User: The target is a nucleotide-binding universal stress protein of the UspA family, from Hyphomicrobiales.

Its sequence is: MVSRILLPIDLDHIASWKKSVTTAIELTRLYDAELVVLSVFPQMEADFSQFPTHHLPAVEVFRREYLPEDIRSRAIYRSGTVARGIRAAINQEQIDLVVMASHNPNLGDYVMGSNAANVVLHSPCSVLVVR

The starting minibinder, 67 residues long, is: SIEAAKRMLNPLYERLGPELMAGDEDPDPNKDDLLLIIKVGGFIYLFLLNKKGEIKTRKFTPAEFRQ

Modelled complex:
């Protein structure tokens, strides 16, 4: 039974993740689940020159603007690498299913991005990667 | 199990089938289009669209998938 779905998004490339967002919304409705939206930001201490730092309000604005009001949803964020942030969220939020995109459309014809491959290989829960 | 994965995805295919089945792109015109990847039950399943419009499934262990 799927009760909690994690949707990792890249706030800087929202249009490239449209299929994963649409899929996550439909699966959330089908299972009457909760949709947890996650953004992962680089580690601040390791990279002073890569401002800006994102925080919860930006992910919350995305949630309110892009997710229907009829589904249960909330926004969270983590710092670090994408794969580590997703794994931490799976454990801390008790996620049953991750729905994520498989490529960066600005980089051409990747079969699958390294973040998606890492998540599929190491996730303790089910993962759906959408192209 | 594969049956559990199919039960999880069947409603999605019925409601989103054209969008999911259309795929995005195929960088090799001689290869099937990869529609989605599912990890469940310790196995990794690839759902592919062939040139005839049929959906094929490939099953991998994690070790096989790394290749």
């Amino acid at each position: 039974m799927v009760s909690r779905i994690l949707l990792p998004i890249d706030l800087d490339h929202i249009a490239s993740w449209k299929k994963s967002v649409t899929t996550a919304i439909e699966l959330t409705r089908l299972y009457d689940a909760e949709l947890v939206v996650l953004s992962v930001f680089p580690q601040m201490e390791a990279d002073f020159s890569q401002f800006p730092t994102h925080h919860l309000p930006a992910v919350e604005v995305f949630r309110r603007e892009y997710l229907p009001e009829d589904i249960r949803s909330r926004a969270i964020y983590r710092s670090g690498t994408v794969a580590r942030g997703i794994r931490a969220a799976i454990n801390q939020e008790q996620i049953d299913l991750v729905v994520m995109a498989s490529h960066n459309p600005n980089l051409g014809d990747y079969v699958m991005g390294s973040n998606a491959a890492n998540v599929v290989l190491h996730s303790p829960c089910s993962v759906l990667v959408v192209r | 199990s594969i049956e559990a994965a199919k039960r999880m995805l069947n409603p999605l295919y019925e409601r989103l089938g054209p969008e999911l089945m259309a795929g995005d792109e195929d960088p090799d015109p001689n290869k099937d289009d990869l529609l989605l990847i599912i990890k469940v039950g310790g196995f990794i399943y690839l759902f592919l669209l062939n040139k005839k419009g049929e959906i094929k499934t490939r099953k991998f262990t994690p070790a096989e998938f790394r290749q």

What is the site like?

Advisor: It centres on the target's C-terminal strand, around Ser126 to Arg131. A helix running through Lys19 to Tyr31 lies on one side, with the Asp109 to Met112 loop and the helix bearing Val120 and Leu121 on the other. All structures and binding effects here are model predictions, so experiments might show something different.

User: With the starting binder as the baseline, what does the mutation K39L do?

Advisor: The design ranks worse. Binder Lys39, on the first strand, hydrogen bonds to the backbone of target Val120, Leu121 and Ser123. A leucine side chain cannot make those bonds, which may be why the variant has no reliable predicted pose. Lysine stays.

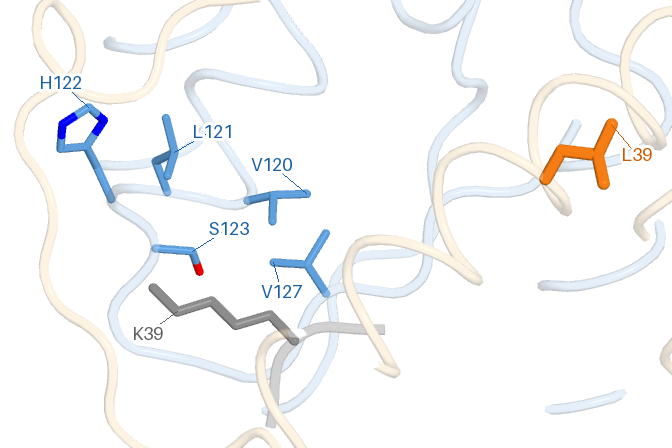
K39L laid onto the earlier pose, with the old side chain gray, the new one orange, and target residues including Val120, Leu121 and Ser123 blue. Each close-up shows one of several predicted models, with close polar atoms joined by dashes; the text counts only contacts that most of the models share.

User: What about I38T with I44Y?

Advisor: The pair ranks about the same, so the baseline stands. Binder Thr38 trades isoleucine's contact with target Leu128 for a hydrogen bond to Ser126. Binder Tyr44 keeps the contact with target Val120 and adds Leu121. The pose and strand pairing shift too, with no net benefit.

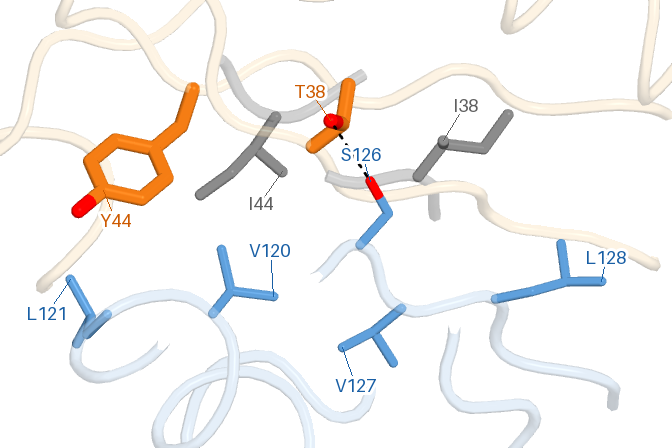
I44Y and I38T beside target Val120, Leu121, Ser126 and Leu128.

User: And V40T with I44E?

Advisor: This design ranks worse and is dropped. In the baseline, binder Val40 only grazes target Ser126, while binder Ile44 rests on target Val120. The variant cannot be placed with confidence. A charge beside that nonpolar valine is a plausible cause, though the two mutations are not separated.

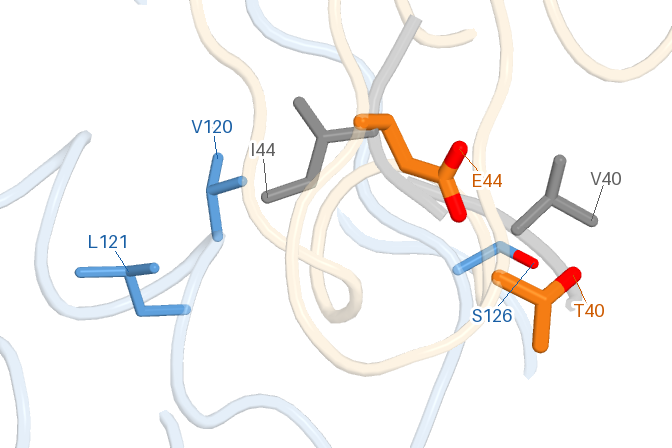
I44E and V40T laid onto the earlier pose, near target Val120, Leu121 and Ser126.

User: How does D32V fare?

Advisor: It ranks better and becomes the baseline. Asp32, in a binder loop, has no steady partner, whereas valine lies against target Asp109. Removing a negative charge probably eases the approach to that acidic residue. The pose also shifts: binder Asp33 takes over from Leu35 in pairing with the backbone of target Arg131, and binder Leu16 reaches target Thr23.

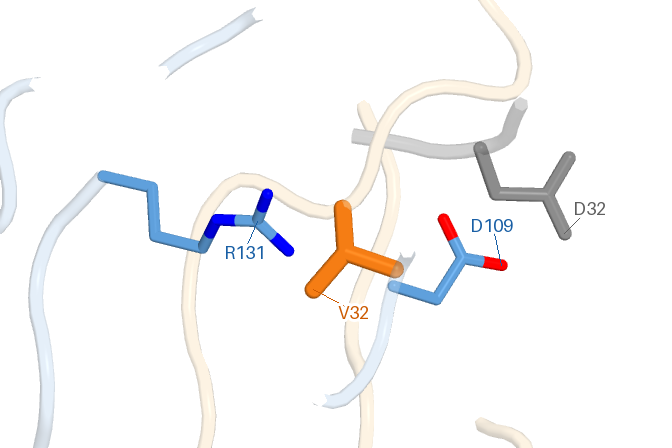
D32V near target Asp109 and Arg131, with the old binder laid onto the new pose.

User: What happens with I37A and L46M?

Advisor: Together they rank better, and both are carried forward. Binder Ala37 gives up side-chain contact with target Met112 and Val127, but still touches Val120 and bonds to the Val127 backbone. On the binder's second strand, Met46 settles against target Tyr110, which leucine hardly reached. Binder Leu35 now meets that ring too. Covering the tyrosine may help, but neither mutation can be credited alone.

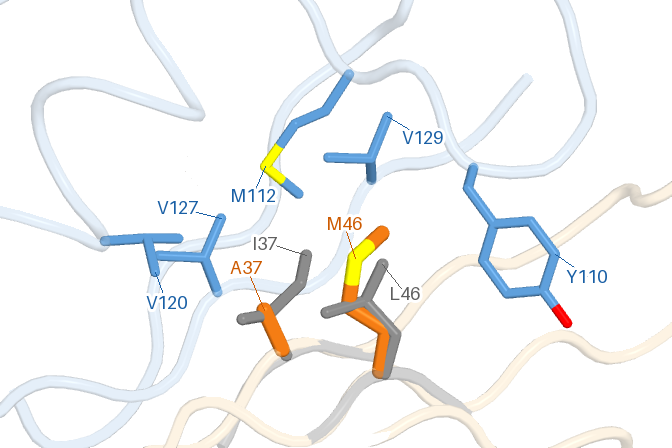
I37A and L46M among target Tyr110, Met112, Val120 and Val127.

User: Where do L12V and L35R leave the design?

Advisor: It ranks worse, so neither is kept. In the binder's first helix, the shorter Val12 holds target Leu27 but loses Thr23. Binder Arg35 gains hydrogen bonds to the target's loop backbone around Asp109, yet loses leucine's contact with Tyr110. Binder Lys31 also comes close to the like-charged target Arg131. The new bonds apparently do not cover these costs.

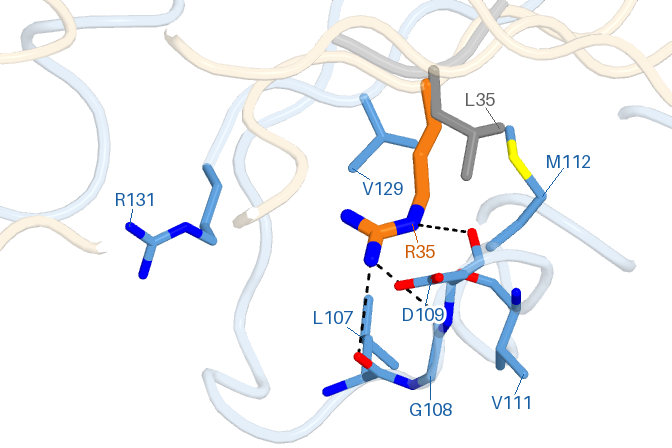
L35R with target Leu107, Gly108, Asp109, Val111 and Met112.

User: What does D33I do?

Advisor: It ranks better, giving a new baseline. Binder Asp33 forms a salt bridge with target Lys19. Isoleucine loses that while keeping the backbone bond to target Arg131, and the lysine instead bonds to the backbone of binder Leu20 and Ala22. Those bonds, plus isoleucine's preference for strands, may outweigh the lost charge pair.

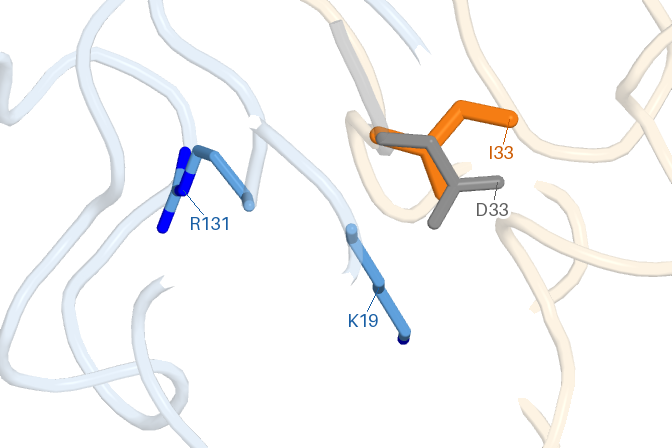
D33I with target Lys19 and Arg131.

User: And I44V?

Advisor: The ranking is essentially unchanged, and binder Ile44 stays. Valine still covers target Val120, as isoleucine and tyrosine do, suggesting that this contact accepts hydrophobic side chains of several sizes.

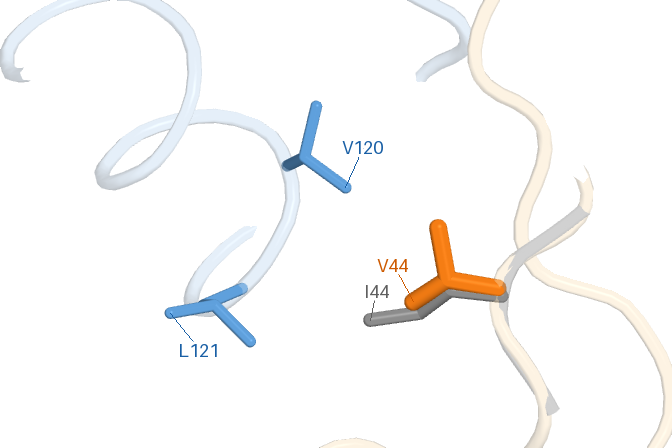
I44V beside target Val120 and Leu121.

User: How about L16Q?

Advisor: That ranks worse and is set aside. Binder Leu16 lies across target Thr22, Thr23 and Glu26. Glutamine loses the Thr23 contact, and binder Arg15 no longer nestles against target Glu26. Although these target residues are polar, their carbon atoms seem to offer a surface better suited to leucine.

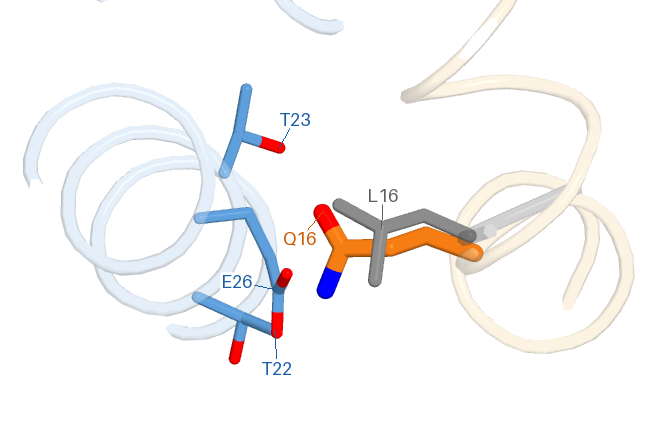
L16Q facing target Thr22, Thr23 and Glu26.

User: What comes of R58K?

Advisor: It ranks level with the baseline, which keeps arginine. Arg58, on the binder's third strand, both leans on target Tyr110 and hydrogen bonds to it. Lysine retains only the packing, so the bond appears dispensable.

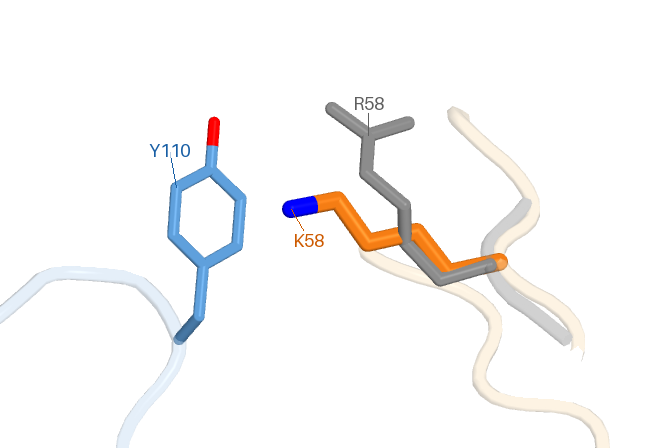
R58K next to target Tyr110.

User: And N30R?

Advisor: There is no real change in rank, and it is not adopted. Asparagine and arginine alike only brush target Asp109 from this binder loop, and the added positive charge forms no salt bridge.

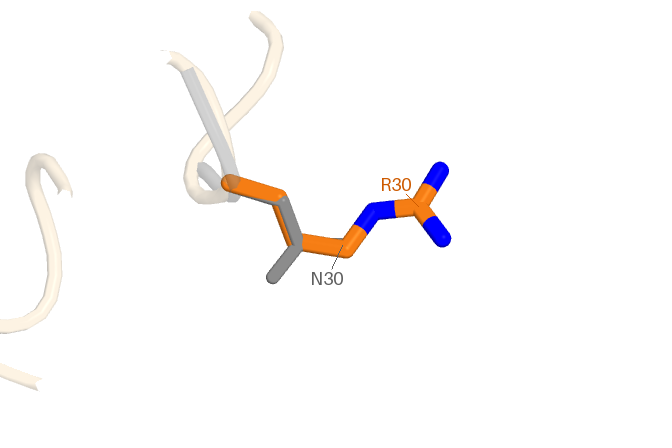
N30R, with no target residue near enough to draw.

User: What about L12R with K31F?

Advisor: The design ranks far worse and is discarded. Binder Leu12 sits against target Thr23, Glu26 and Leu27, whereas binder Lys31 scarcely reaches target Asp109. The variant has no dependable pose to inspect. Forcing a long, charged arginine between the helices is the likelier problem, though the phenylalanine may contribute.

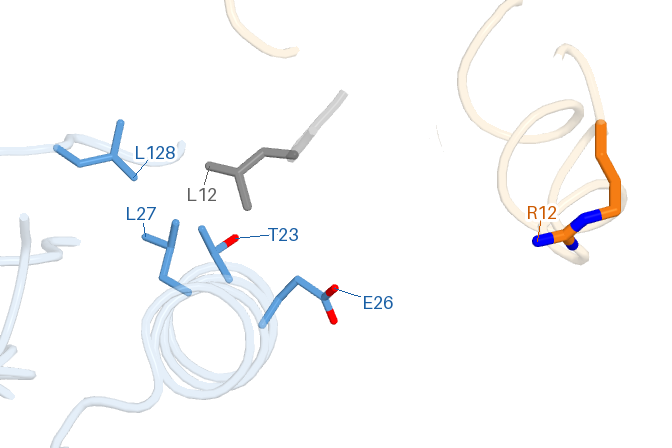
L12R laid onto the earlier pose, among target Thr23, Glu26, Leu27 and Leu128.

User: How do P11T and I38Q compare with the baseline?

Advisor: They rank better, and both join it. Binder Thr11 touches target Leu30 as proline does, but restores a backbone NH that may steady the first helix. Binder Gln38 hydrogen bonds to target Ser126, which isoleucine only skims in this pose. Either could be responsible, although a similar bond from binder Thr38 came with no gain earlier.

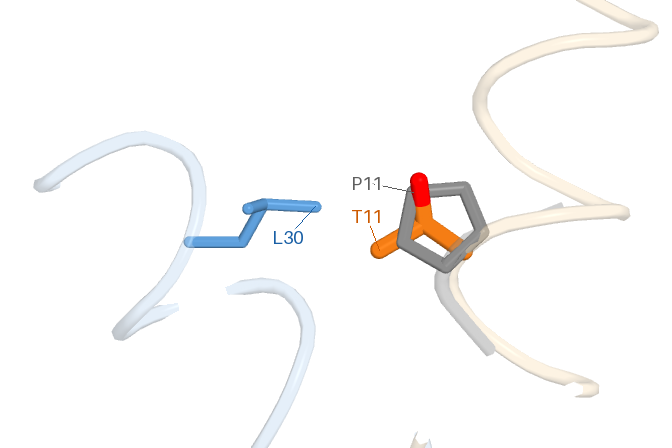
P11T beside target Leu30.

User: What is the effect of L16P with L34A?

Advisor: This pair ranks far worse, so both leucines remain. Binder Pro16 loses target Thr23 and probably strains its own helix. Binder Ala34 is too short to keep leucine's close fit against target Leu128 and Val130. Farther along, binder Lys39 loses its bonds to target Val120 and Ser123, so the disturbance spreads beyond the mutated positions.

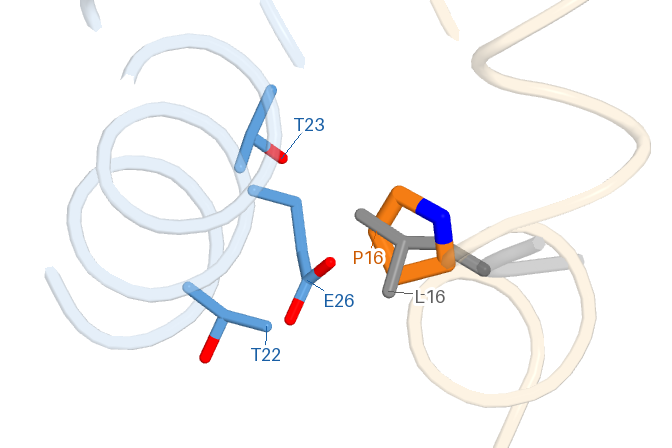
L16P facing target Thr22, Thr23 and Glu26.

User: And N30M?

Advisor: It ranks about the same and is left out. Like asparagine and arginine, methionine makes only glancing contact with target Asp109, suggesting that this binder position contributes little.

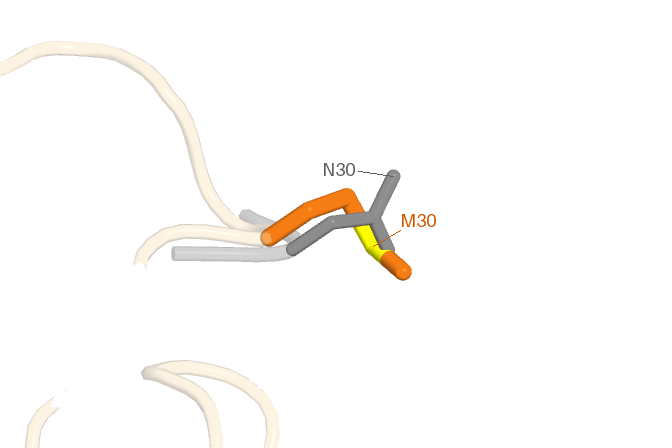
N30M, with no target residue close enough to show.

User: What do L36F and P62Y do?

Advisor: They leave the rank much as it is, and the baseline holds. Binder Phe36 extends leucine's contact with target Leu128 to Leu97, Ser126 and Val127. However, binder Met8 loses target Leu97, and binder Gln38 loses its hydrogen bond, so gains and losses may cancel. At binder position 62, neither proline nor tyrosine does more than graze target Leu121.

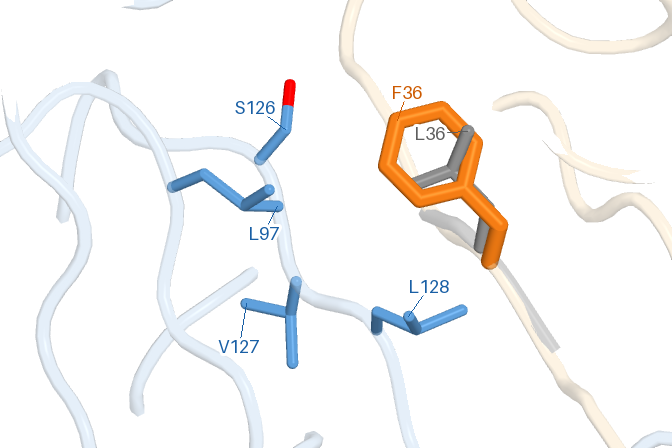
L36F among target Leu97, Ser126, Val127 and Leu128.

User: How does L35M rank?

Advisor: About even, so binder Leu35 stays. Methionine keeps the contact with target Met112 and the backbone bond to Val129, while also reaching Tyr110, Val111 and Arg131. The contacts do not explain why this wider reach brings no gain.

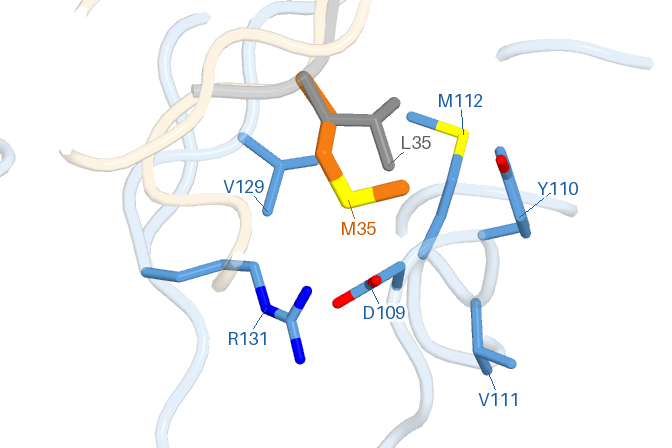
L35M with target Tyr110, Val111, Met112, Val129 and Arg131.

User: And R15K?

Advisor: The design ranks on a par with the baseline and is not kept. Binder Lys15 still lies against target Glu26 but lacks arginine's salt bridge, which suggests that the bridge adds little.

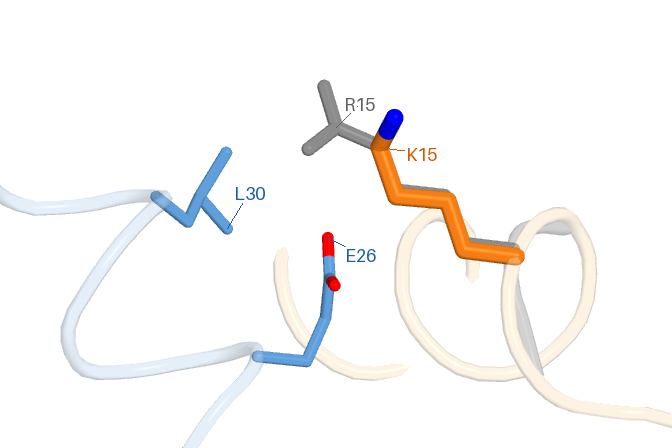
R15K near target Glu26 and Leu30.

User: Which design is best overall?

Advisor: The one carrying P11T, D32V, D33I, I37A, I38Q and L46M. It ranks far better than the start, and its interface is predicted with confidence.

Its sequence is: SIEAAKRMLNTLYERLGPELMAGDEDPDPNKVILLLAQKVGGFIYMFLLNKKGEIKTRKFTPAEFRQ

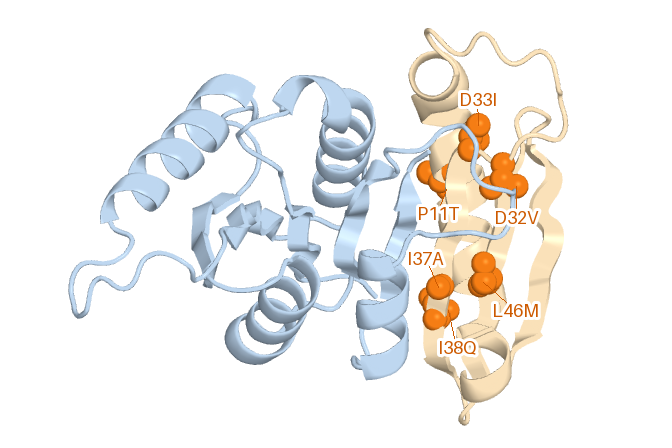
The whole final complex, with the target pale blue, the binder pale orange, and side chains that differ from the start as orange spheres.

User: What does this target want from a binder?

Advisor: The predictions favor a strand that pairs with the target's own, through backbone bonds from binder Ile33, Leu35 and Ala37 to target Arg131, Val129 and Val127. Binder Leu34 and Leu36 supply nonpolar cover for target Leu128, while binder Lys39 donates hydrogen bonds to the backbone around target Leu121. At binder positions 32 and 33, branched hydrophobic residues are preferred to aspartate.

On one flank, the favored binder lays Met8, Leu12 and Leu16 along the target helix. On the other, binder Met46, Leu48 and Arg58 gather around target Tyr110, and the hydrophobic binder residues Ile44 and Phe65 cover target Val120.

The predictions disfavor leucine at binder position 39 and glutamine at 16. Paired mutations also argue, less directly, against charge at 12, 35 or 44, proline at 16, and smaller side chains at 12 or 34. Preserving the nonpolar core and backbone bonds seems to matter more for predicted binding than adding contacts or keeping salt bridges.